# Nanobody mutations against DNA-binding protein HU-beta 2

The target is DNA-binding protein HU-beta 2.

Target sequence: MNKSELIQAIADEAELSKRAAAEFVNAFVSVVTQELKDGNDVTLVGFGTFHAAQSAERQGRNPKTGEPLTIAARKTPKFRSGKALKDAVNG

Starting nanobody, numbered sequentially along the chain: EVQLVESGGGLVQPGGSLRLSCAASGFPFRIYAMGWFRQAPGQEREFVALINHLDGSTDYSDSARGRFTISRDNAKNTVYLQMNSLKPEDTGVYFCAAGLVDNYRLPEDYDYWGQGTQVTVSS

Predicted structure:
């Protein structure tokens, strides 16, 4: 299911116009993206949590030269599933 | 009630510059991708540039890349096209467009359209 198909499915399920569902999908992605950028989680209880996992800055070595290098801190967006979602998938 | 109003077109000599503006109202501008298209008489609308709503990433047609710059100001609900090093083949009506879905390079990817502003590049 691609973005266009998801939008149509949401429109059908929520009894919305295709345009209103498309605006919702774009807004949802934008709001979640901004919250994760700001260091906040987005939790839908029972469904799951969108969060950013932080990897700290650390020291390493250039594998070609052997010289010390700094491996930059980074954030990785992730999703942690909730109980209701896990149960539904396995039901 | 949805409006896209282009301005800034005109007559300019080859090598000149123009800055087009498109003022938007009546829809949630922040969550729409914005694009510019152009149309010469007897031709189909041609993609010029787009700017994504999520990260502000841009894409350009081959003819625009390196000469034109698209930008947006979400506080003013406005998208711009800075056009430099203009050529006679850039002549046409320039349309602003807003869309929600797909890759935004095709006219059918856009939901709302302005009336257009004329750009004429000639000696």
């Amino acid at each position: 299911m691609n973005k266009s198909e998801l939008i149509q499915a949401i429109a059908d399920e929520a009894e919305l116009s295709k345009r209103a569902a498309a605006e919702f999908v774009n807004a949802f992605v934008s709001v979640v993206t901004q919250e994760l950028k700001d260091g906040n989680d987005v939790t839908l209880v029972g469904f799951g949590t969108f969060h950013a996992a932080q990897s700290a800055e650390r020291q390493g070595r250039n594998p070609k030269t052997g010289e010390p290098l700094t491996i930059a801190a980074r954030k990785t967006p992730k999703f942690r599933s909730g109980k209701a979602l896990k149960d539904a998938v396995n039901g | 009630e949805v409006q896209l109003v282009e301005s800034g077109g005109g007559l300019v000599q080859p090598g000149g510059s123009l800055r087009l503006s498109c003022a938007a109202s009546g829809f949630p501008f922040r969550i729409y991708a914005m694009g510019w298209f152009r149309q010469a008489p007897g031709q189909e609308r041609e993609f010029v540039a787009l700017i994504n709503h999520l990260d502000g990433s841009t894409d350009y047609s081959d003819s625009a890349r390196g000469r034109f710059t698209i930008s947006r100001d979400n506080a003013k609900n406005t998208v711009y096209l800075q056009m430099n090093s203009l050529k006679p083949e850039d002549t046409g009506v320039y349309f602003c467009a807003a869309g929600l879905v797909d890759n935004y390079r095709l006219p059918e990817d856009y939901d709302y359209w302005g009336q257009g502003t004329q750009v004429t590049v000639s000696s």

All structures and binding outcomes here are computed predictions, untested by experiment.

## CDR3 and CDR2 around target N26 and K3

The first candidate is L100->Y + Y104->Q, and predicted affinity decreases relative to the start. In CDR3, L100 lies against target A22, E23 and N26, and its backbone hydrogen-bonds to target K3 and N26, while binder Y104 only grazes the latter two. The mutant has no reliable pose to inspect. Tyrosine may fit the leucine's site poorly, but the two mutations can't be separated.

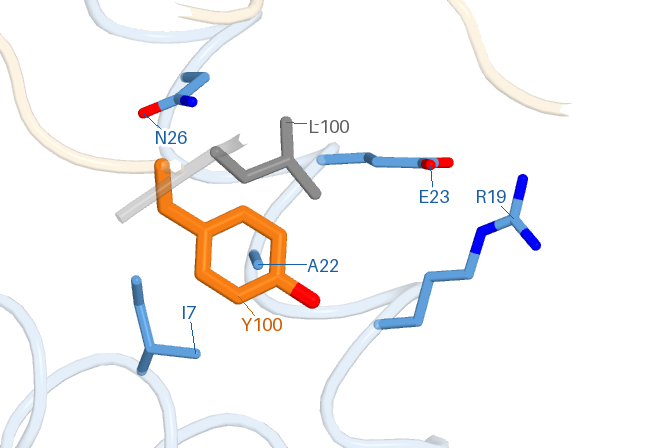
L100->Y, with the old side chain in gray, the new one in orange, and target I7, R19, A22, E23 and N26 in blue. Dashes in these pictures mark polar contacts in a single prediction; a bond that most other predictions lack is treated as absent in the text.

A33->D + H53->Y is a better predicted binder and becomes the current lead, so both mutations carry forward. In CDR2, H53 rests against target N26; tyrosine keeps that contact and adds a hydrogen bond to the N26 backbone. Binder position 33 has no steady target contact before or after. The longer reach of the tyrosine hydroxyl is the likelier explanation, though an indirect effect of D33 remains possible.

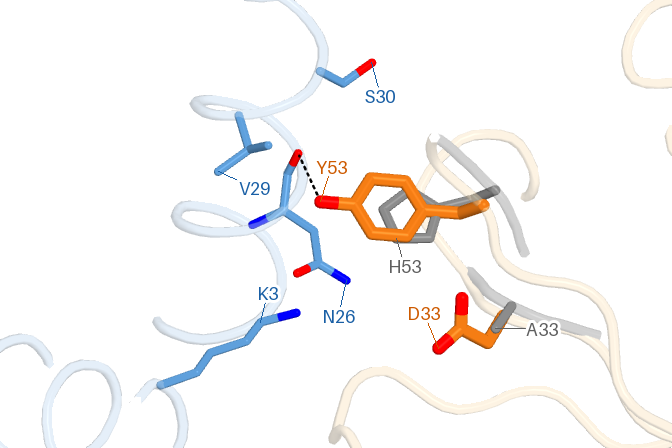
A33->D + H53->Y, shown with target K3, N26, V29 and S30.

With D102->R + Y104->W, computed binding goes down from the current lead. Binder D102 forms a salt bridge with target K3, which Y104 brushes, and neither replacement holds a steady contact. Arginine puts a positive charge where a negative one pairs with the lysine, so the lost bridge is a plausible cause.

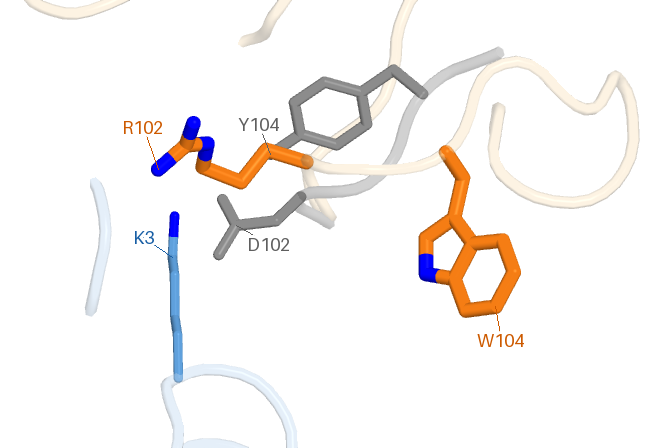
D102->R + Y104->W, shown with target K3.

## The three loops along the target's helical surface

R30->M + I31->T is predicted to be strongly deleterious. In CDR1, I31 sits against target E23, N26 and A27 and hydrogen-bonds to N26 through its backbone, whereas binder R30 only skims target S30 and Q34. The mutant can't be placed with confidence. Threonine could still offer the backbone bond, so its smaller, more polar side chain is the natural suspect, although R30->M may contribute.

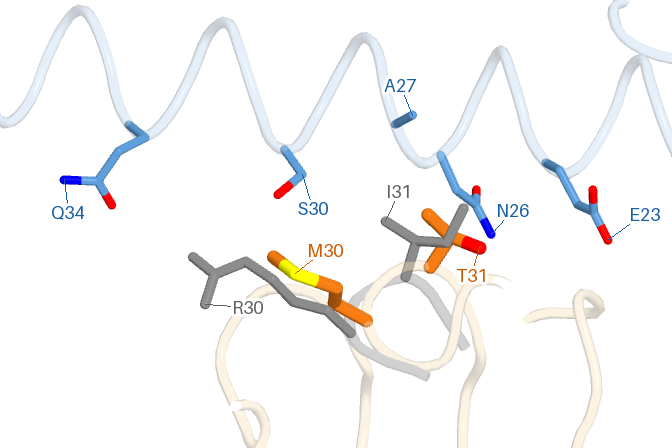
R30->M + I31->T beside target E23, N26, A27, S30 and Q34.

Next is Y53->F + L100->D, for which predicted affinity decreases sharply. Phenylalanine lacks the hydroxyl that binder Y53 offers to the target N26 backbone. Aspartate replaces the leucine's nonpolar contact with target A22, E23 and N26 with a negative charge near that glutamate. Either change could hurt, and there is no dependable pose to help distinguish them.

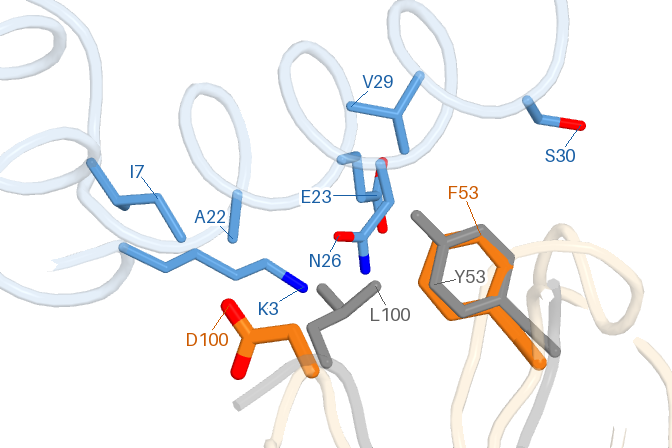
Y53->F + L100->D, with target residues including A22, E23 and N26.

Y53->R + D102->E is a much poorer predicted binder than the current lead. Arginine swaps the ring lying on target N26 for a flexible, charged chain. Glutamate keeps the charge that binder D102 presents to target K3, but is one methylene longer. The arginine is the more drastic change chemically, yet with no trustworthy pose the glutamate can't be assumed harmless.

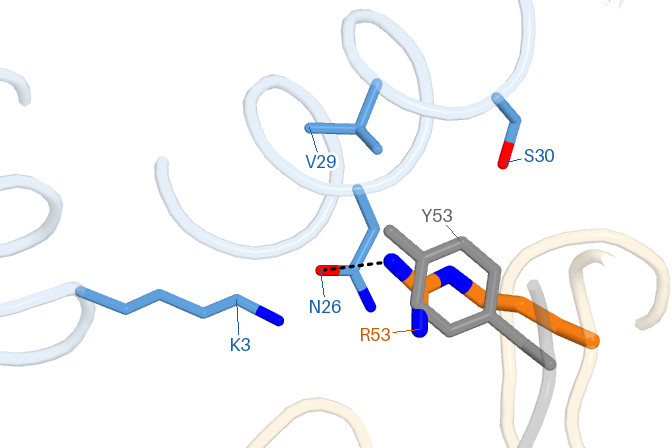
Y53->R near target K3, N26, V29 and S30.

Y32->Q + L100->F is expected to reduce affinity greatly. Binder Y32 both leans on target E23 and hydrogen-bonds to it, while glutamine makes no lasting contact. Binder F100 still touches target A22, E23 and N26, as leucine does, and D102 picks up a contact with target S4. The visible loss is therefore at position 32, which suggests that the tyrosine matters, though keeping the same neighbors doesn't prove that phenylalanine fits equally well.

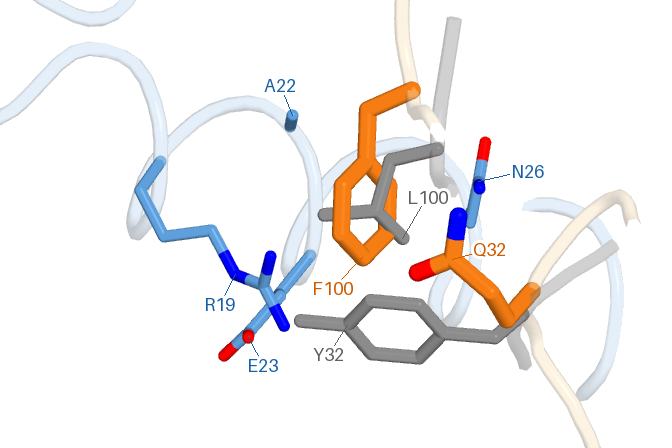
Y32->Q + L100->F alongside target R19, A22, E23 and N26.

For D102->I + Y104->G, predicted affinity decreases. Isoleucine still touches target K3 but can't form the aspartate's salt bridge, and glycine gives up the tyrosine's glancing contact with that lysine. Read alongside the D102->R candidate, this suggests that K3 is best met by a negative charge. Both candidates also change binder position 104, however, and glycine could loosen the loop.

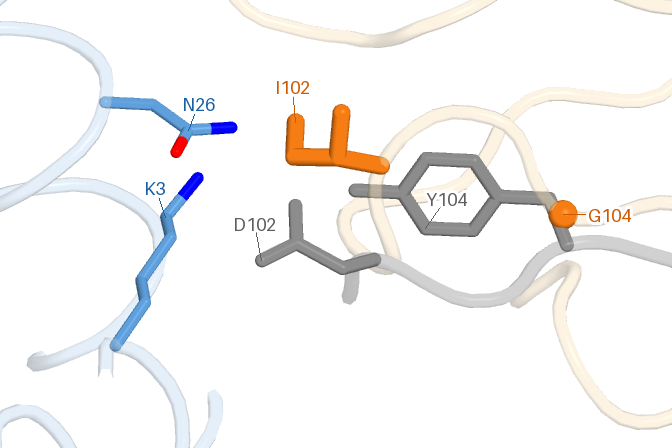
D102->I + Y104->G, shown with target K3 and N26.

## Target R19, E23 and the patch around V29

Computed binding goes down steeply with Y32->L + Y112->H. In the current lead, each tyrosine combines close contact with a hydrogen bond, Y32 to target E23 and Y112 to target R19. Leucine has no side-chain group for hydrogen bonding, and histidine has a shorter reach than tyrosine. No convincing pose emerges, so weakening at either site is only an inference.

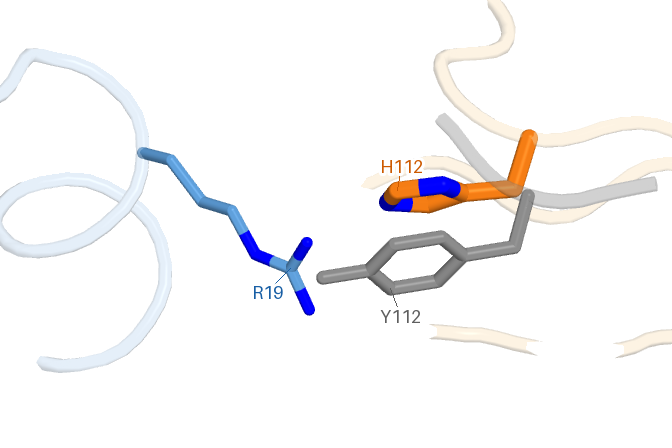
Y112->H next to target R19.

P28->N + L54->G is predicted to be highly deleterious. Binder P28 rests on target E23, and L54 in CDR2 covers target V29 and T33. Glycine removes that hydrophobic side chain altogether, while asparagine releases the backbone restraint that proline puts on CDR1. Lost packing and floppier loops are both reasonable explanations, but the mutant has no reliable placement to check them against.

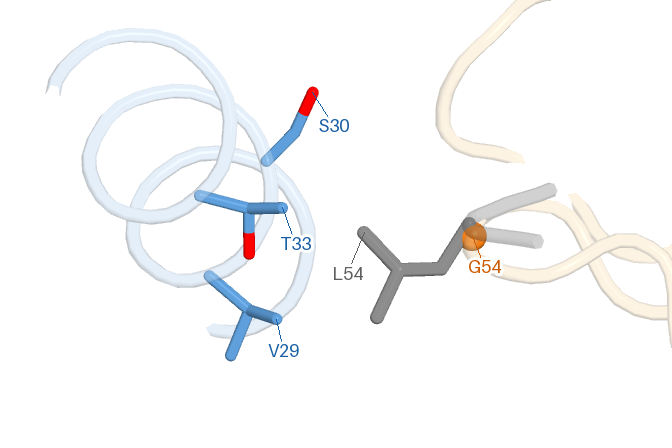
L54->G beside target V29, S30 and T33.

Y32->W + Y53->N makes a far poorer predicted binder. The current lead uses these two tyrosines to hydrogen-bond to target E23 and the target N26 backbone, respectively. Tryptophan is bulkier and puts its donor elsewhere, and asparagine is much shorter. The complex is too uncertain to interpret, but the result hints that hydrogen-bonding groups need the appropriate reach and direction to be useful.

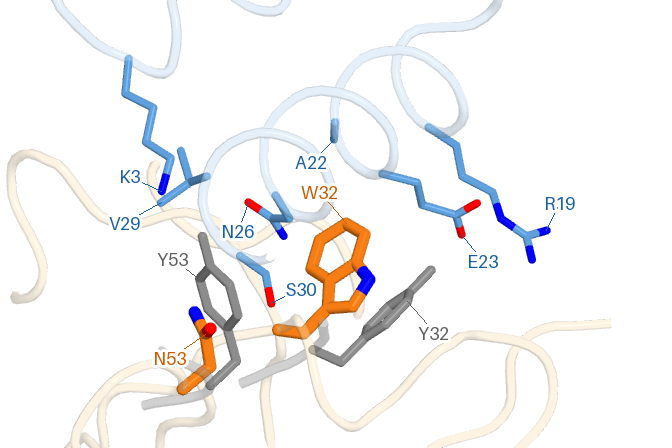
Y32->W + Y53->N, with target residues including R19, E23 and N26.

P28->R + Y53->W is expected to reduce affinity. Arginine loses the proline's contact with target E23. Tryptophan spreads across target N26, V29 and S30 but lacks the tyrosine's bond to the N26 backbone, and neighboring binder L54 loses touch with target T33. The broader ring apparently doesn't make up for these losses, and it may itself nudge the leucine aside.

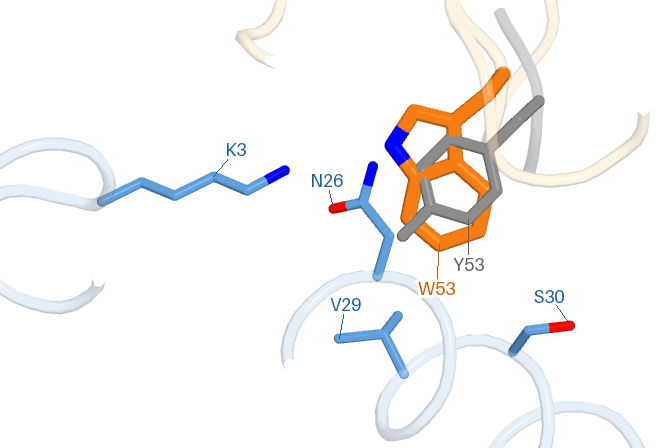
Y53->W near target K3, N26, V29 and S30.

With P28->N + Y32->K, predicted affinity decreases substantially. Both original binder residues contact target E23, and the tyrosine also hydrogen-bonds to it. Lysine might look like a good partner for a glutamate, but no credible pose supports such a pairing. A flexible chain may be a poor substitute for the ring, and nearby target R19 could repel it. The proline mutation may share the blame.

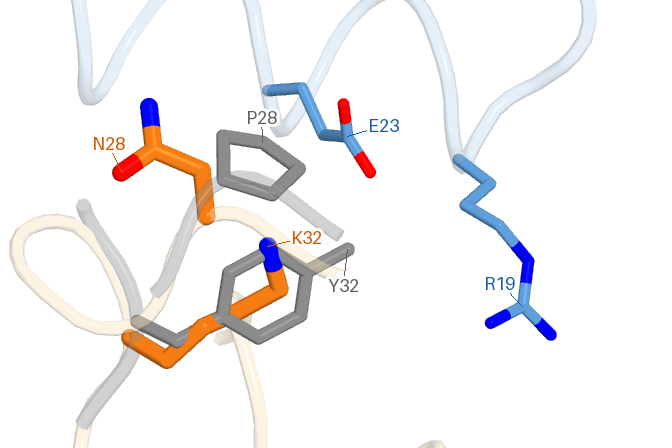
P28->N + Y32->K, shown with target R19 and E23.

Y104->S + Y112->E is predicted to be beneficial and becomes the current lead, joining D33 and Y53. Glutamate stays in contact with target R19 and replaces the tyrosine's hydrogen bond with a salt bridge. Binder Y32 also gains a hydrogen bond to target R19, and Y53 gains one to target N26. Serine has no steady contact, giving up only a marginal touch on target K3. Charge pairing with R19 probably drives the gain, although neither mutation is tested alone.

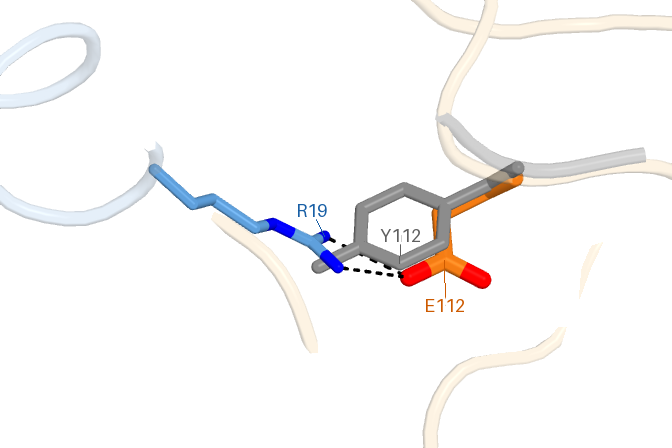
Y112->E next to target R19.

## CDR1 and CDR3 at target E23 and K3

Against this updated lead, Y32->S + D102->Y sends computed binding far down. Binder Y32 now hydrogen-bonds to both target R19 and E23, while D102 lies against target K3 and forms a salt bridge with it. Serine retains a hydroxyl but probably can't reach as far, and tyrosine at 102 has no charge to offer. This reasoning rests on the lead's contacts, since the mutant's pose is uncertain.

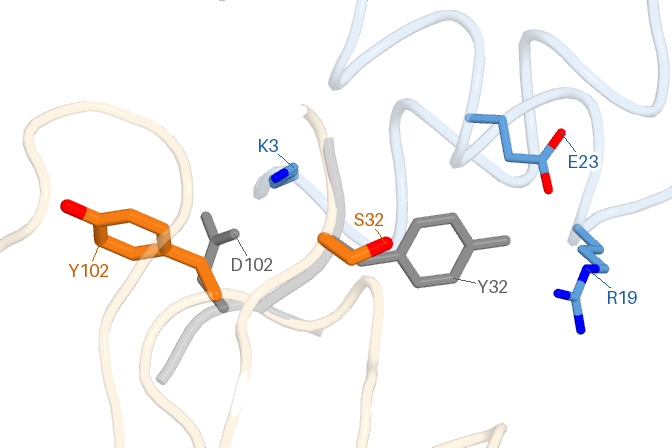
Y32->S + D102->Y with target K3, R19 and E23.

Y32->I + D102->N is expected to reduce affinity by a large margin. Isoleucine only grazes target R19, E23 and N26, and asparagine touches target K3 without a salt bridge. The surroundings shift too: binder I31 loses target E23, L100 trades target A22 for R19, V101 meets target S4, and the Y53 hydrogen bond moves to the target N26 backbone. Those new contacts apparently can't replace the lost polar interactions.

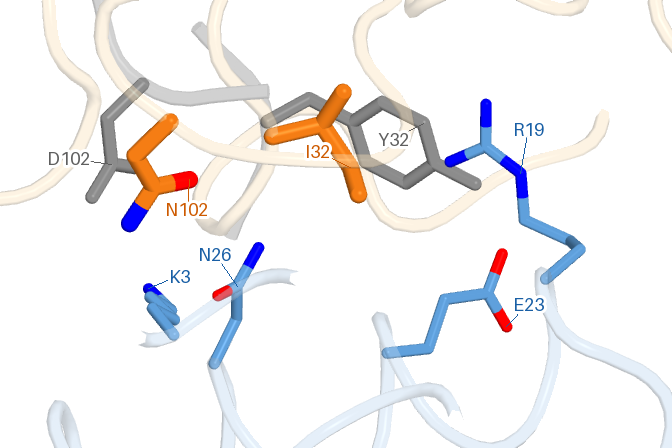
Y32->I + D102->N with target K3, R19, E23 and N26.

## The interface as a whole

The best design overall carries A33->D + H53->Y + Y104->S + Y112->E. It is a much better predicted binder than the start, and its interface is modelled with moderate confidence.

Final sequence: EVQLVESGGGLVQPGGSLRLSCAASGFPFRIYDMGWFRQAPGQEREFVALINYLDGSTDYSDSARGRFTISRDNAKNTVYLQMNSLKPEDTGVYFCAAGLVDNSRLPEDYDEWGQGTQVTVSS

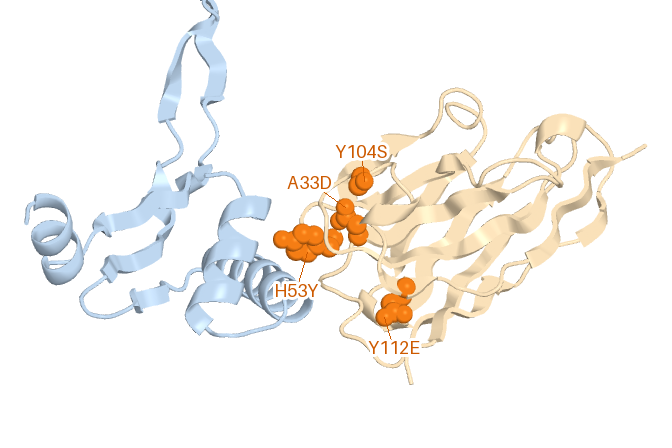
The whole final complex, with the target in pale blue, the binder in pale orange and the side chains that differ from the start as orange spheres.

The predictions favor two binder tyrosines on the target's helical surface: Y32 hydrogen-bonding to target R19 and E23, and Y53 to target N26. They also favor acidic side chains opposite the target's positive charges, with D102 pairing with K3 and E112 with R19. Nonpolar binder residues supply much of the packing: P28 on target E23, I31 on target E23, N26 and A27, L54 on target V29 and T33, and L100 on target A22 and E23. Binder positions 33 and 104 make no steady contact in this design and accommodate small polar residues.

Because every candidate changes two residues, these preferences are inferences from pairs. With that limit, the predictions argue against replacing either central tyrosine, even with another aromatic, and against neutralizing or reversing the charge at binder position 102. They likewise favor keeping P28 and medium-sized aliphatic side chains at 31, 54 and 100, avoiding a smaller or polar residue at the first two and an acidic or aromatic one at the last.